# A nanobody against a helical face of a DUF5082 protein

A helical surface offers a binder ridges and shallow grooves to follow. On this DUF5082 domain-containing protein from Shouchella, the site mixed glycine, alanine and larger aliphatic residues with charges of both signs. The chemical problem was to cover the nonpolar ground without leaving a charge buried and unpaired.

Target sequence: MSDLQSVIQSMREVQQRLDNSSKTIFGLAKAKAESEKAYKIALRQEILTLKAAGHPATLILELAKGNEKIASLRLDRDIARETYKAGLDAMNNLRTEASLLQSILRWQNDMGS

Starting nanobody (VHH): QVQLVESGGGSVQAGGSLRLSCAASGTSAYNLYVGWFRQAPGKEREGVAALMARIKFTYYADSVKGRFTVSLDNAKNTVYLQMNSLKPEDTALYYCAANDITGAYAPIFDNFDYWGQGTQVTVSA

Numbering is sequential along each chain, with no antibody scheme applied. All structures and outcomes were computed, and none was confirmed by experiment.

In the starting model, CDR2 supplied much of the interface. The binder's Arg54 formed a salt bridge with target Asp76, Ile55 lay on target Ile79, Ala80 and Thr83, and Phe57 covered target Gly27 and Leu28. Each mutant was made from the incumbent, the best design up to that point, and compared with it.

## CDR3 and the neighbouring loops

Incorporating Y30R+G103K+Y105F was predicted to boost affinity, and this mutant became the incumbent. None of the new CDR1 or CDR3 side chains touched the target steadily. Elsewhere, the binder's Pro107 settled on target Ala86 and Gly87, while its Ile101 and Phe109 lost contacts. The benefit may have come indirectly, through loop shape.

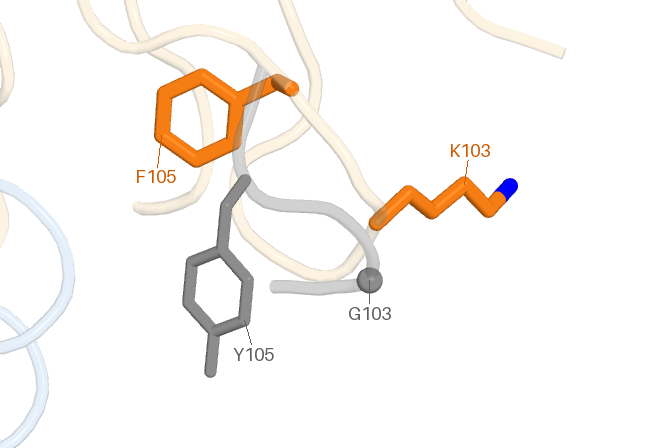
Y105F and G103K, with the old binder laid onto the new pose, old side chains gray and new ones orange; no target residue, otherwise shown in blue, is near enough to be drawn. Only one of the repeated predictions is pictured each time, with dashes for its possible hydrogen bonds; the text goes by what most predictions agree on, which may be fewer bonds.

Set against the incumbent, I55F+Y59L+N111P was predicted to fall far short, and no reliable pose emerged. In CDR2, Ile55 had fitted against target Ile79, Ala80 and Thr83, and Tyr59 against Lys23 and Thr24. A phenyl ring may have been too bulky at 55, although the loss of the tyrosine or a proline in CDR3 could also have been responsible.

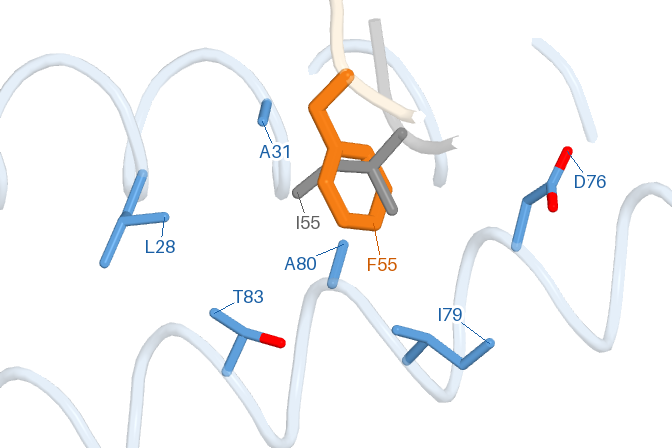
I55F beside target Ile79, Ala80 and Thr83.

With I108P+D110E installed, the nanobody was modelled as a superior binder and took over as incumbent. The pose shifted: Ile108 had touched target Ser21, Gly87 and Ala90, whereas Pro108 rested on Asn20. Glu110 preserved the aspartate's salt bridge to target Arg17, and the binder's Arg30 gained one to Asp76. A stiffer loop and a longer acid plausibly suited this seating.

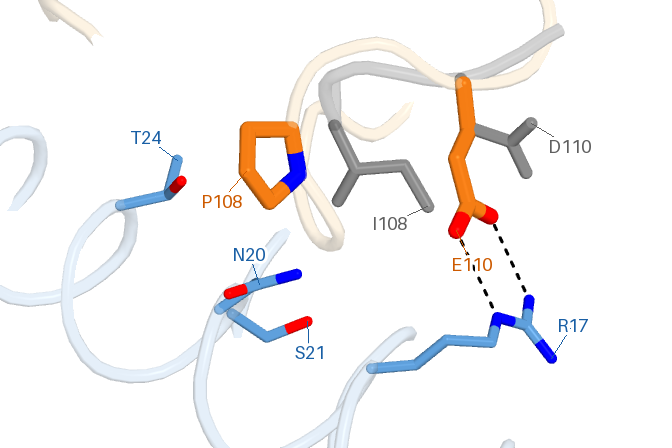
I108P and D110E near target Arg17, Asn20, Ser21 and Thr24, with the old binder laid onto the new pose.

Incorporating A104S+F105L+P108H reduced predicted affinity. As the pose moved, Leu105 met target Glu82, whereas Phe105 had met Thr83. His108 only grazed target Ala90, giving up the proline's contact with Asn20, and Ser104 found no steady partner. CDR3 appeared to have lost some of its close fit.

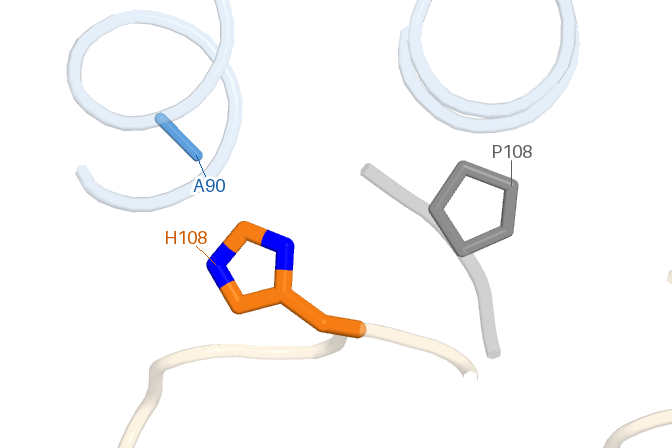
P108H near target Ala90, with the old binder laid onto the new pose.

## CDR2 and the surface around target Ile79

The combination R54K+F57I+I101F ranked far below the incumbent in predicted binding and could not be placed with confidence. Arg54 and Ile101 had both leaned on target Ile79, while Phe57 covered Thr24, Gly27 and Leu28. Glycine leaves a flat patch on a helix, which a ring probably covered better than branched isoleucine could.

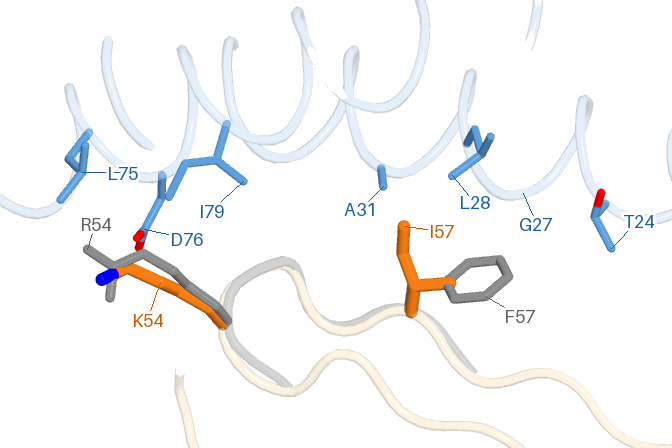
R54K and F57I near target Gly27, Leu28, Asp76 and Ile79.

With Y59R+I101V+P107L installed, the nanobody was expected to be a far inferior binder. Arg59 hydrogen-bonded to target Thr24 but gave up the tyrosine's packing on Lys23, a like-charged neighbour. In the shifted pose, Val101 scarcely reached target Ile79, and Leu107 lay on Ala90, away from the proline's partners Arg17 and Leu94. The binder's framework Glu44 also approached target Glu13, a potential repulsion.

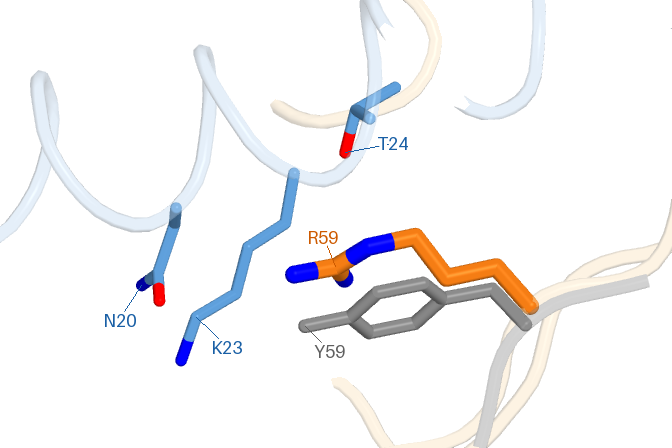
Y59R beside target Asn20, Lys23 and Thr24.

Incorporating R54Y+Y59E+F105S sharply reduced predicted affinity and left the pose uncertain. The replacements removed the cation paired with target Asp76 and the rings resting on target Lys23 and Thr83. Glu59 might in principle have paired with the lysine, but no such rescue was evident.

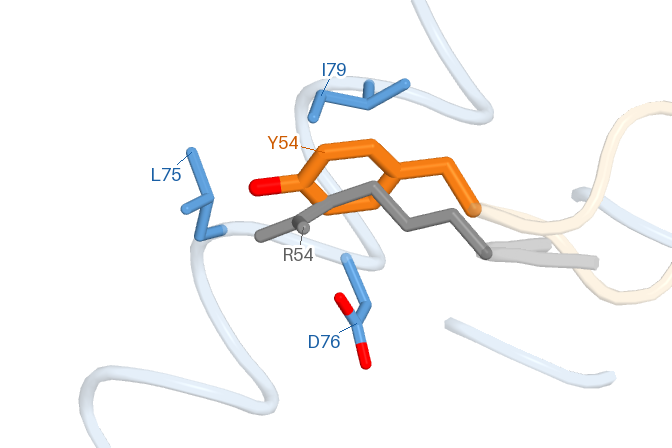
R54Y near target Leu75, Asp76 and Ile79.

The mutant Y33Q+I101V+F112L was predicted to outperform the incumbent by a wide margin, and it succeeded to that place. Val101 packed on target Ile79, as isoleucine had, while positions 33 (CDR1) and 112 (CDR3) made no steady contact before or after. The binder reseated itself, moving Phe105 from target Thr83 onto Ile79 and Glu82 and adding Thr24 to the partners of Tyr59. Smaller side chains may have let the loops settle differently, but I101V had also appeared in a poor mutant, and no single replacement could be credited.

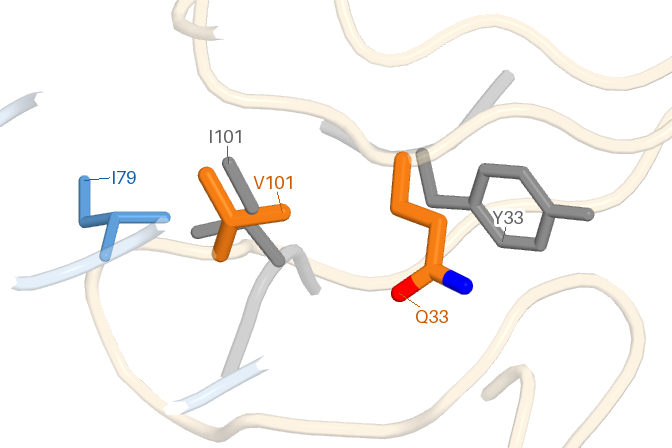
I101V and Y33Q, with target Ile79.

## The charged flanks and the ground between them

With R54E+E110L installed, the design was computed to be a far weaker binder, lacking a dependable pose. Arg54 had paired with target Asp76, and Glu110 with target Arg17. The first replacement would have set acid against acid and the second removed the arginine's partner, so charge matching probably suffered on both flanks.

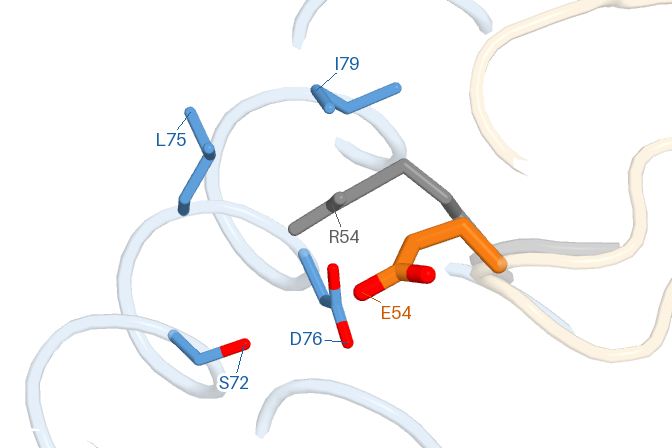
R54E near target Leu75, Asp76 and Ile79, with the mutant laid onto the earlier pose.

Incorporating F57L+P107Y+P108R was predicted to cut affinity severely, and no convincing complex formed. In the incumbent, Pro107 lay on target Ala86, Gly87 and Ala90, and Pro108 on Thr24 and Leu28. Such small target residues let a loop approach closely, presumably leaving little room for large side chains. The ring over target Gly27 was removed as well.

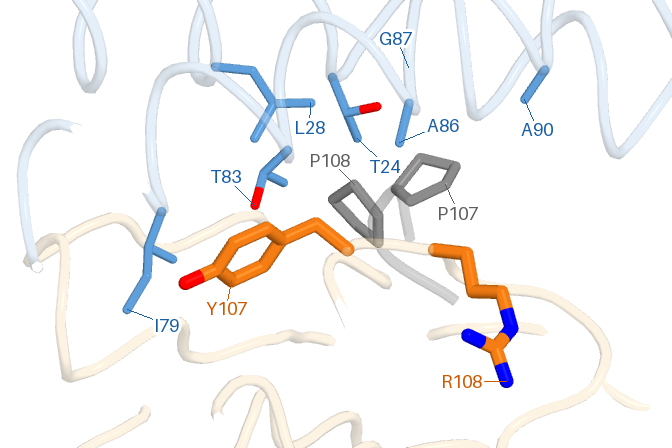
P107Y and P108R near target Thr24, Leu28, Ala86, Gly87 and Ala90, with the mutant laid onto the earlier pose.

Beside the incumbent, R54N+A106N+P108N fared far worse in predicted binding, its placement unresolved. Asparagine could not reproduce the salt bridge from Arg54 to target Asp76. It also brought polar amides to where Pro108 had met target Leu28 and Ala106 had brushed Ala86, perhaps at a cost in desolvation.

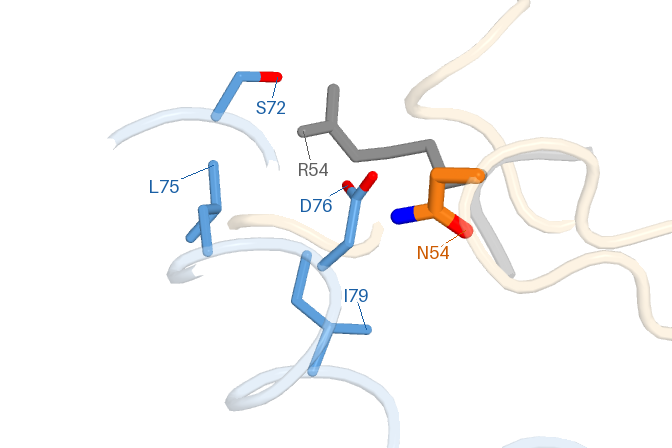
R54N near target Leu75, Asp76 and Ile79.

With M52I+R54K+E110H installed, the nanobody was modelled as an inferior binder. Lys54 kept the salt bridge to target Asp76, packing on Ile79 in place of Leu75. Ile52 only brushed target Thr83, on which methionine had rested, and His110 traded the salt bridge with Arg17 for packing and a hydrogen bond to Ser21. Conserving the charge at 54 was evidently not enough in this combination.

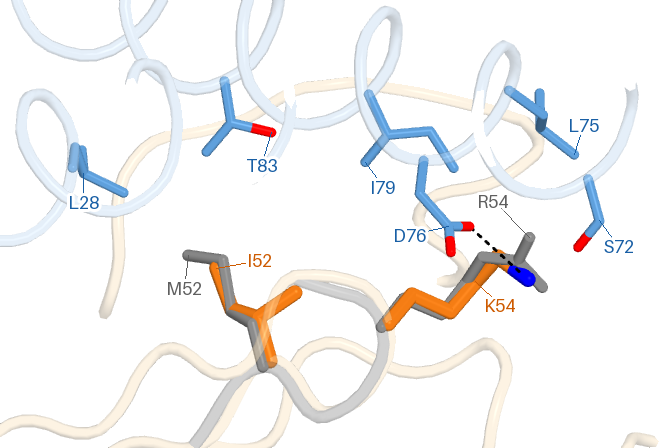
R54K and M52I near target Leu75, Asp76, Ile79 and Thr83.

## Aromatic contacts and the interface rim

Incorporating F57L+Y59F+F109S greatly lowered predicted affinity, and no trustworthy pose was found. Phe109 had only skimmed target Asn20, so suspicion fell on CDR2, where the ring over target Gly27 and Leu28 and the tyrosine hydroxyl near Lys23 and Thr24 were both removed. An indirect effect through CDR3 remained possible.

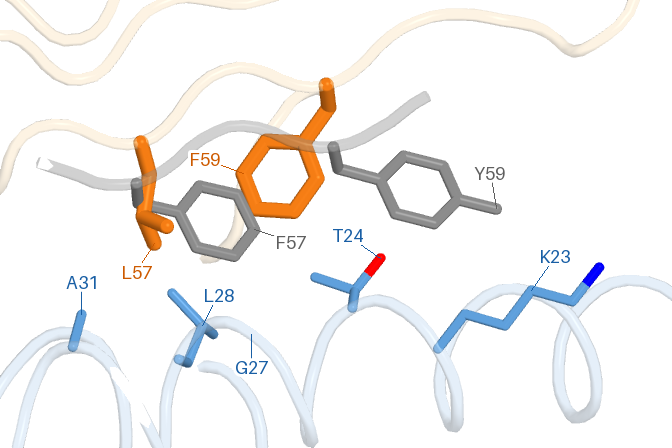
F57L and Y59F near target Lys23, Thr24, Gly27 and Leu28.

The pair R30K+F109I was predicted to underperform the incumbent. Lys30 lost the arginine's faint contact with target Asp76, yet Ile109 packed on target Asn20 more fully than phenylalanine had. These small changes did not clearly explain the decline.

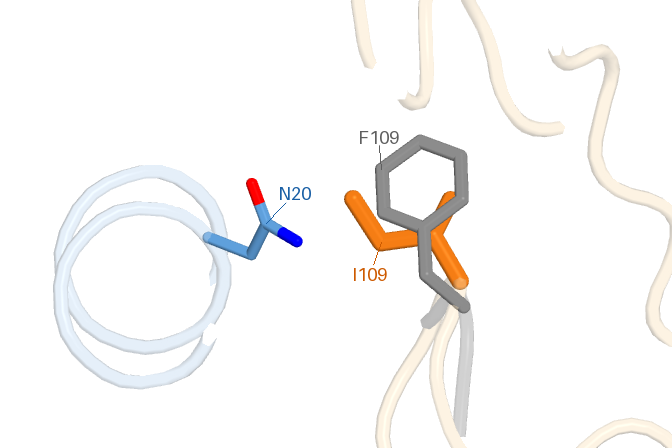
F109I beside target Asn20.

With R54S+I55V+P107I installed, the design was expected to bind far less well. Ser54 no longer paired with target Asp76, Val55 slid from Ala31 and Ile79 toward Thr83, and Ile107 left the Ala86, Gly87 and Ala90 patch for Ser21. The binder's Val101 and Phe105 also came off target Ile79, suggesting that the nonpolar cluster there had loosened.

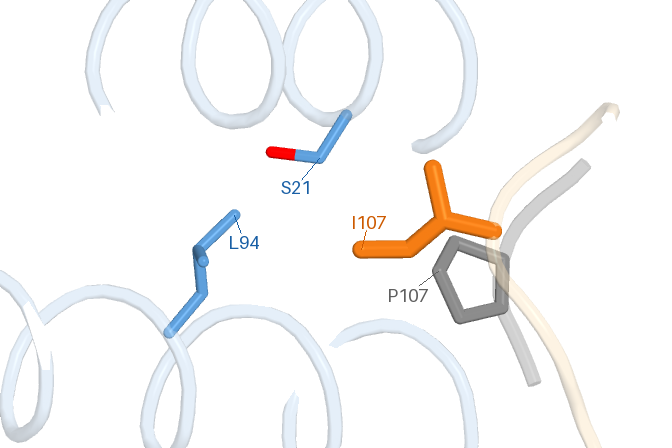
P107I near target Ser21 and Leu94, with the old binder laid onto the new pose.

Incorporating R54W+F105Y reduced predicted affinity. Tyr105 kept the phenylalanine's contacts with target Ile79 and Glu82. Trp54 gave up the salt bridge to Asp76 and moved onto Ile79, which the binder's Val101 no longer reached. Position 54 was the likelier cause, although a pose survived without that ion pair.

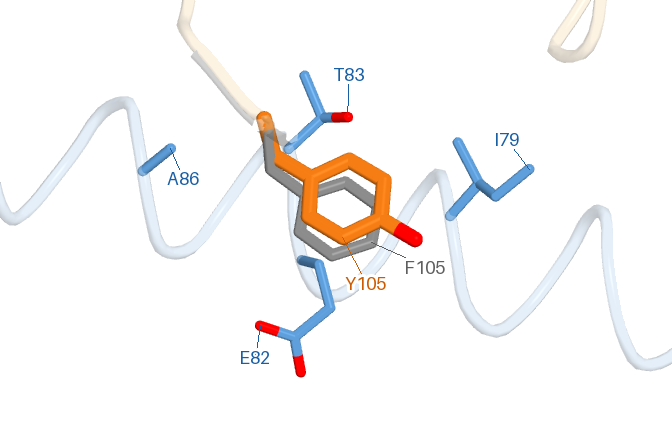
F105Y near target Ile79, Glu82, Thr83 and Ala86.

Compared with the incumbent, I55F+F109L+E110R was predicted to do far worse and had no well-defined pose. Arg110 would have faced target Arg17 with a like charge where glutamate had formed a salt bridge. Phe55 may also have crowded the space that isoleucine filled among target Ala31, Ile79 and Ala80.

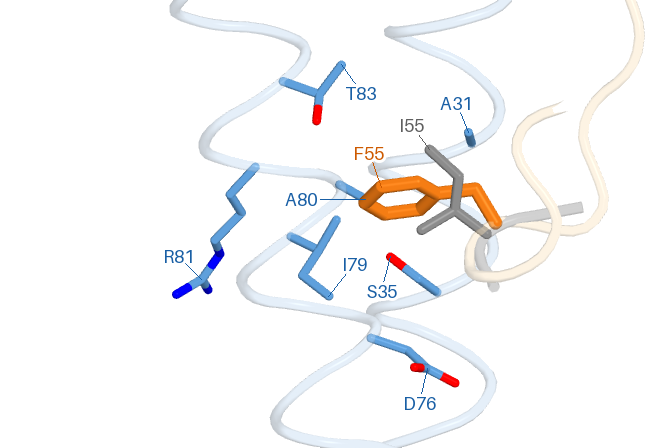
I55F near target Ala31, Ile79 and Ala80, with the mutant laid onto the earlier pose.

## The interface as a whole

The best design carried Y30R+Y33Q+I101V+G103K+Y105F+I108P+D110E+F112L. It had a confidently modelled interface and was predicted to bind far better than the starting nanobody.

Final sequence: QVQLVESGGGSVQAGGSLRLSCAASGTSARNLQVGWFRQAPGKEREGVAALMARIKFTYYADSVKGRFTVSLDNAKNTVYLQMNSLKPEDTALYYCAANDVTKAFAPPFENLDYWGQGTQVTVSA

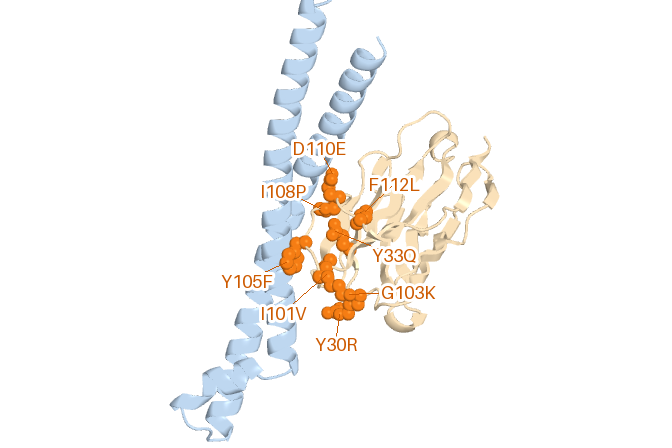
The final complex, with the target pale blue, the binder pale orange and side chains that differ from the start as orange spheres.

The predictions favored a closely fitted nonpolar centre between complementary charges, although replacements always came in groups and each preference remains an inference. On the flanks, the binder's Arg54 paired with target Asp76 and its Glu110 with target Arg17, while framework Asp62 met target Lys23. In CDR2, the preferred residues were flexible Met52 on target Thr83, aliphatic Ile55 by Ile79 and Ala80, and aromatic Phe57 and Tyr59 along the helix from Lys23 to Leu28. In CDR3, nonpolar Val101 and Phe105 shared target Ile79, and compact prolines at 107 and 108 lay against the Gly87 patch and Leu28.

The predictions disfavored reversing the charge at 54 or 110, removing the ring at 57, exchanging the tyrosine at 59, enlarging 55 to an aromatic residue, and putting bulkier or polar side chains in place of either proline.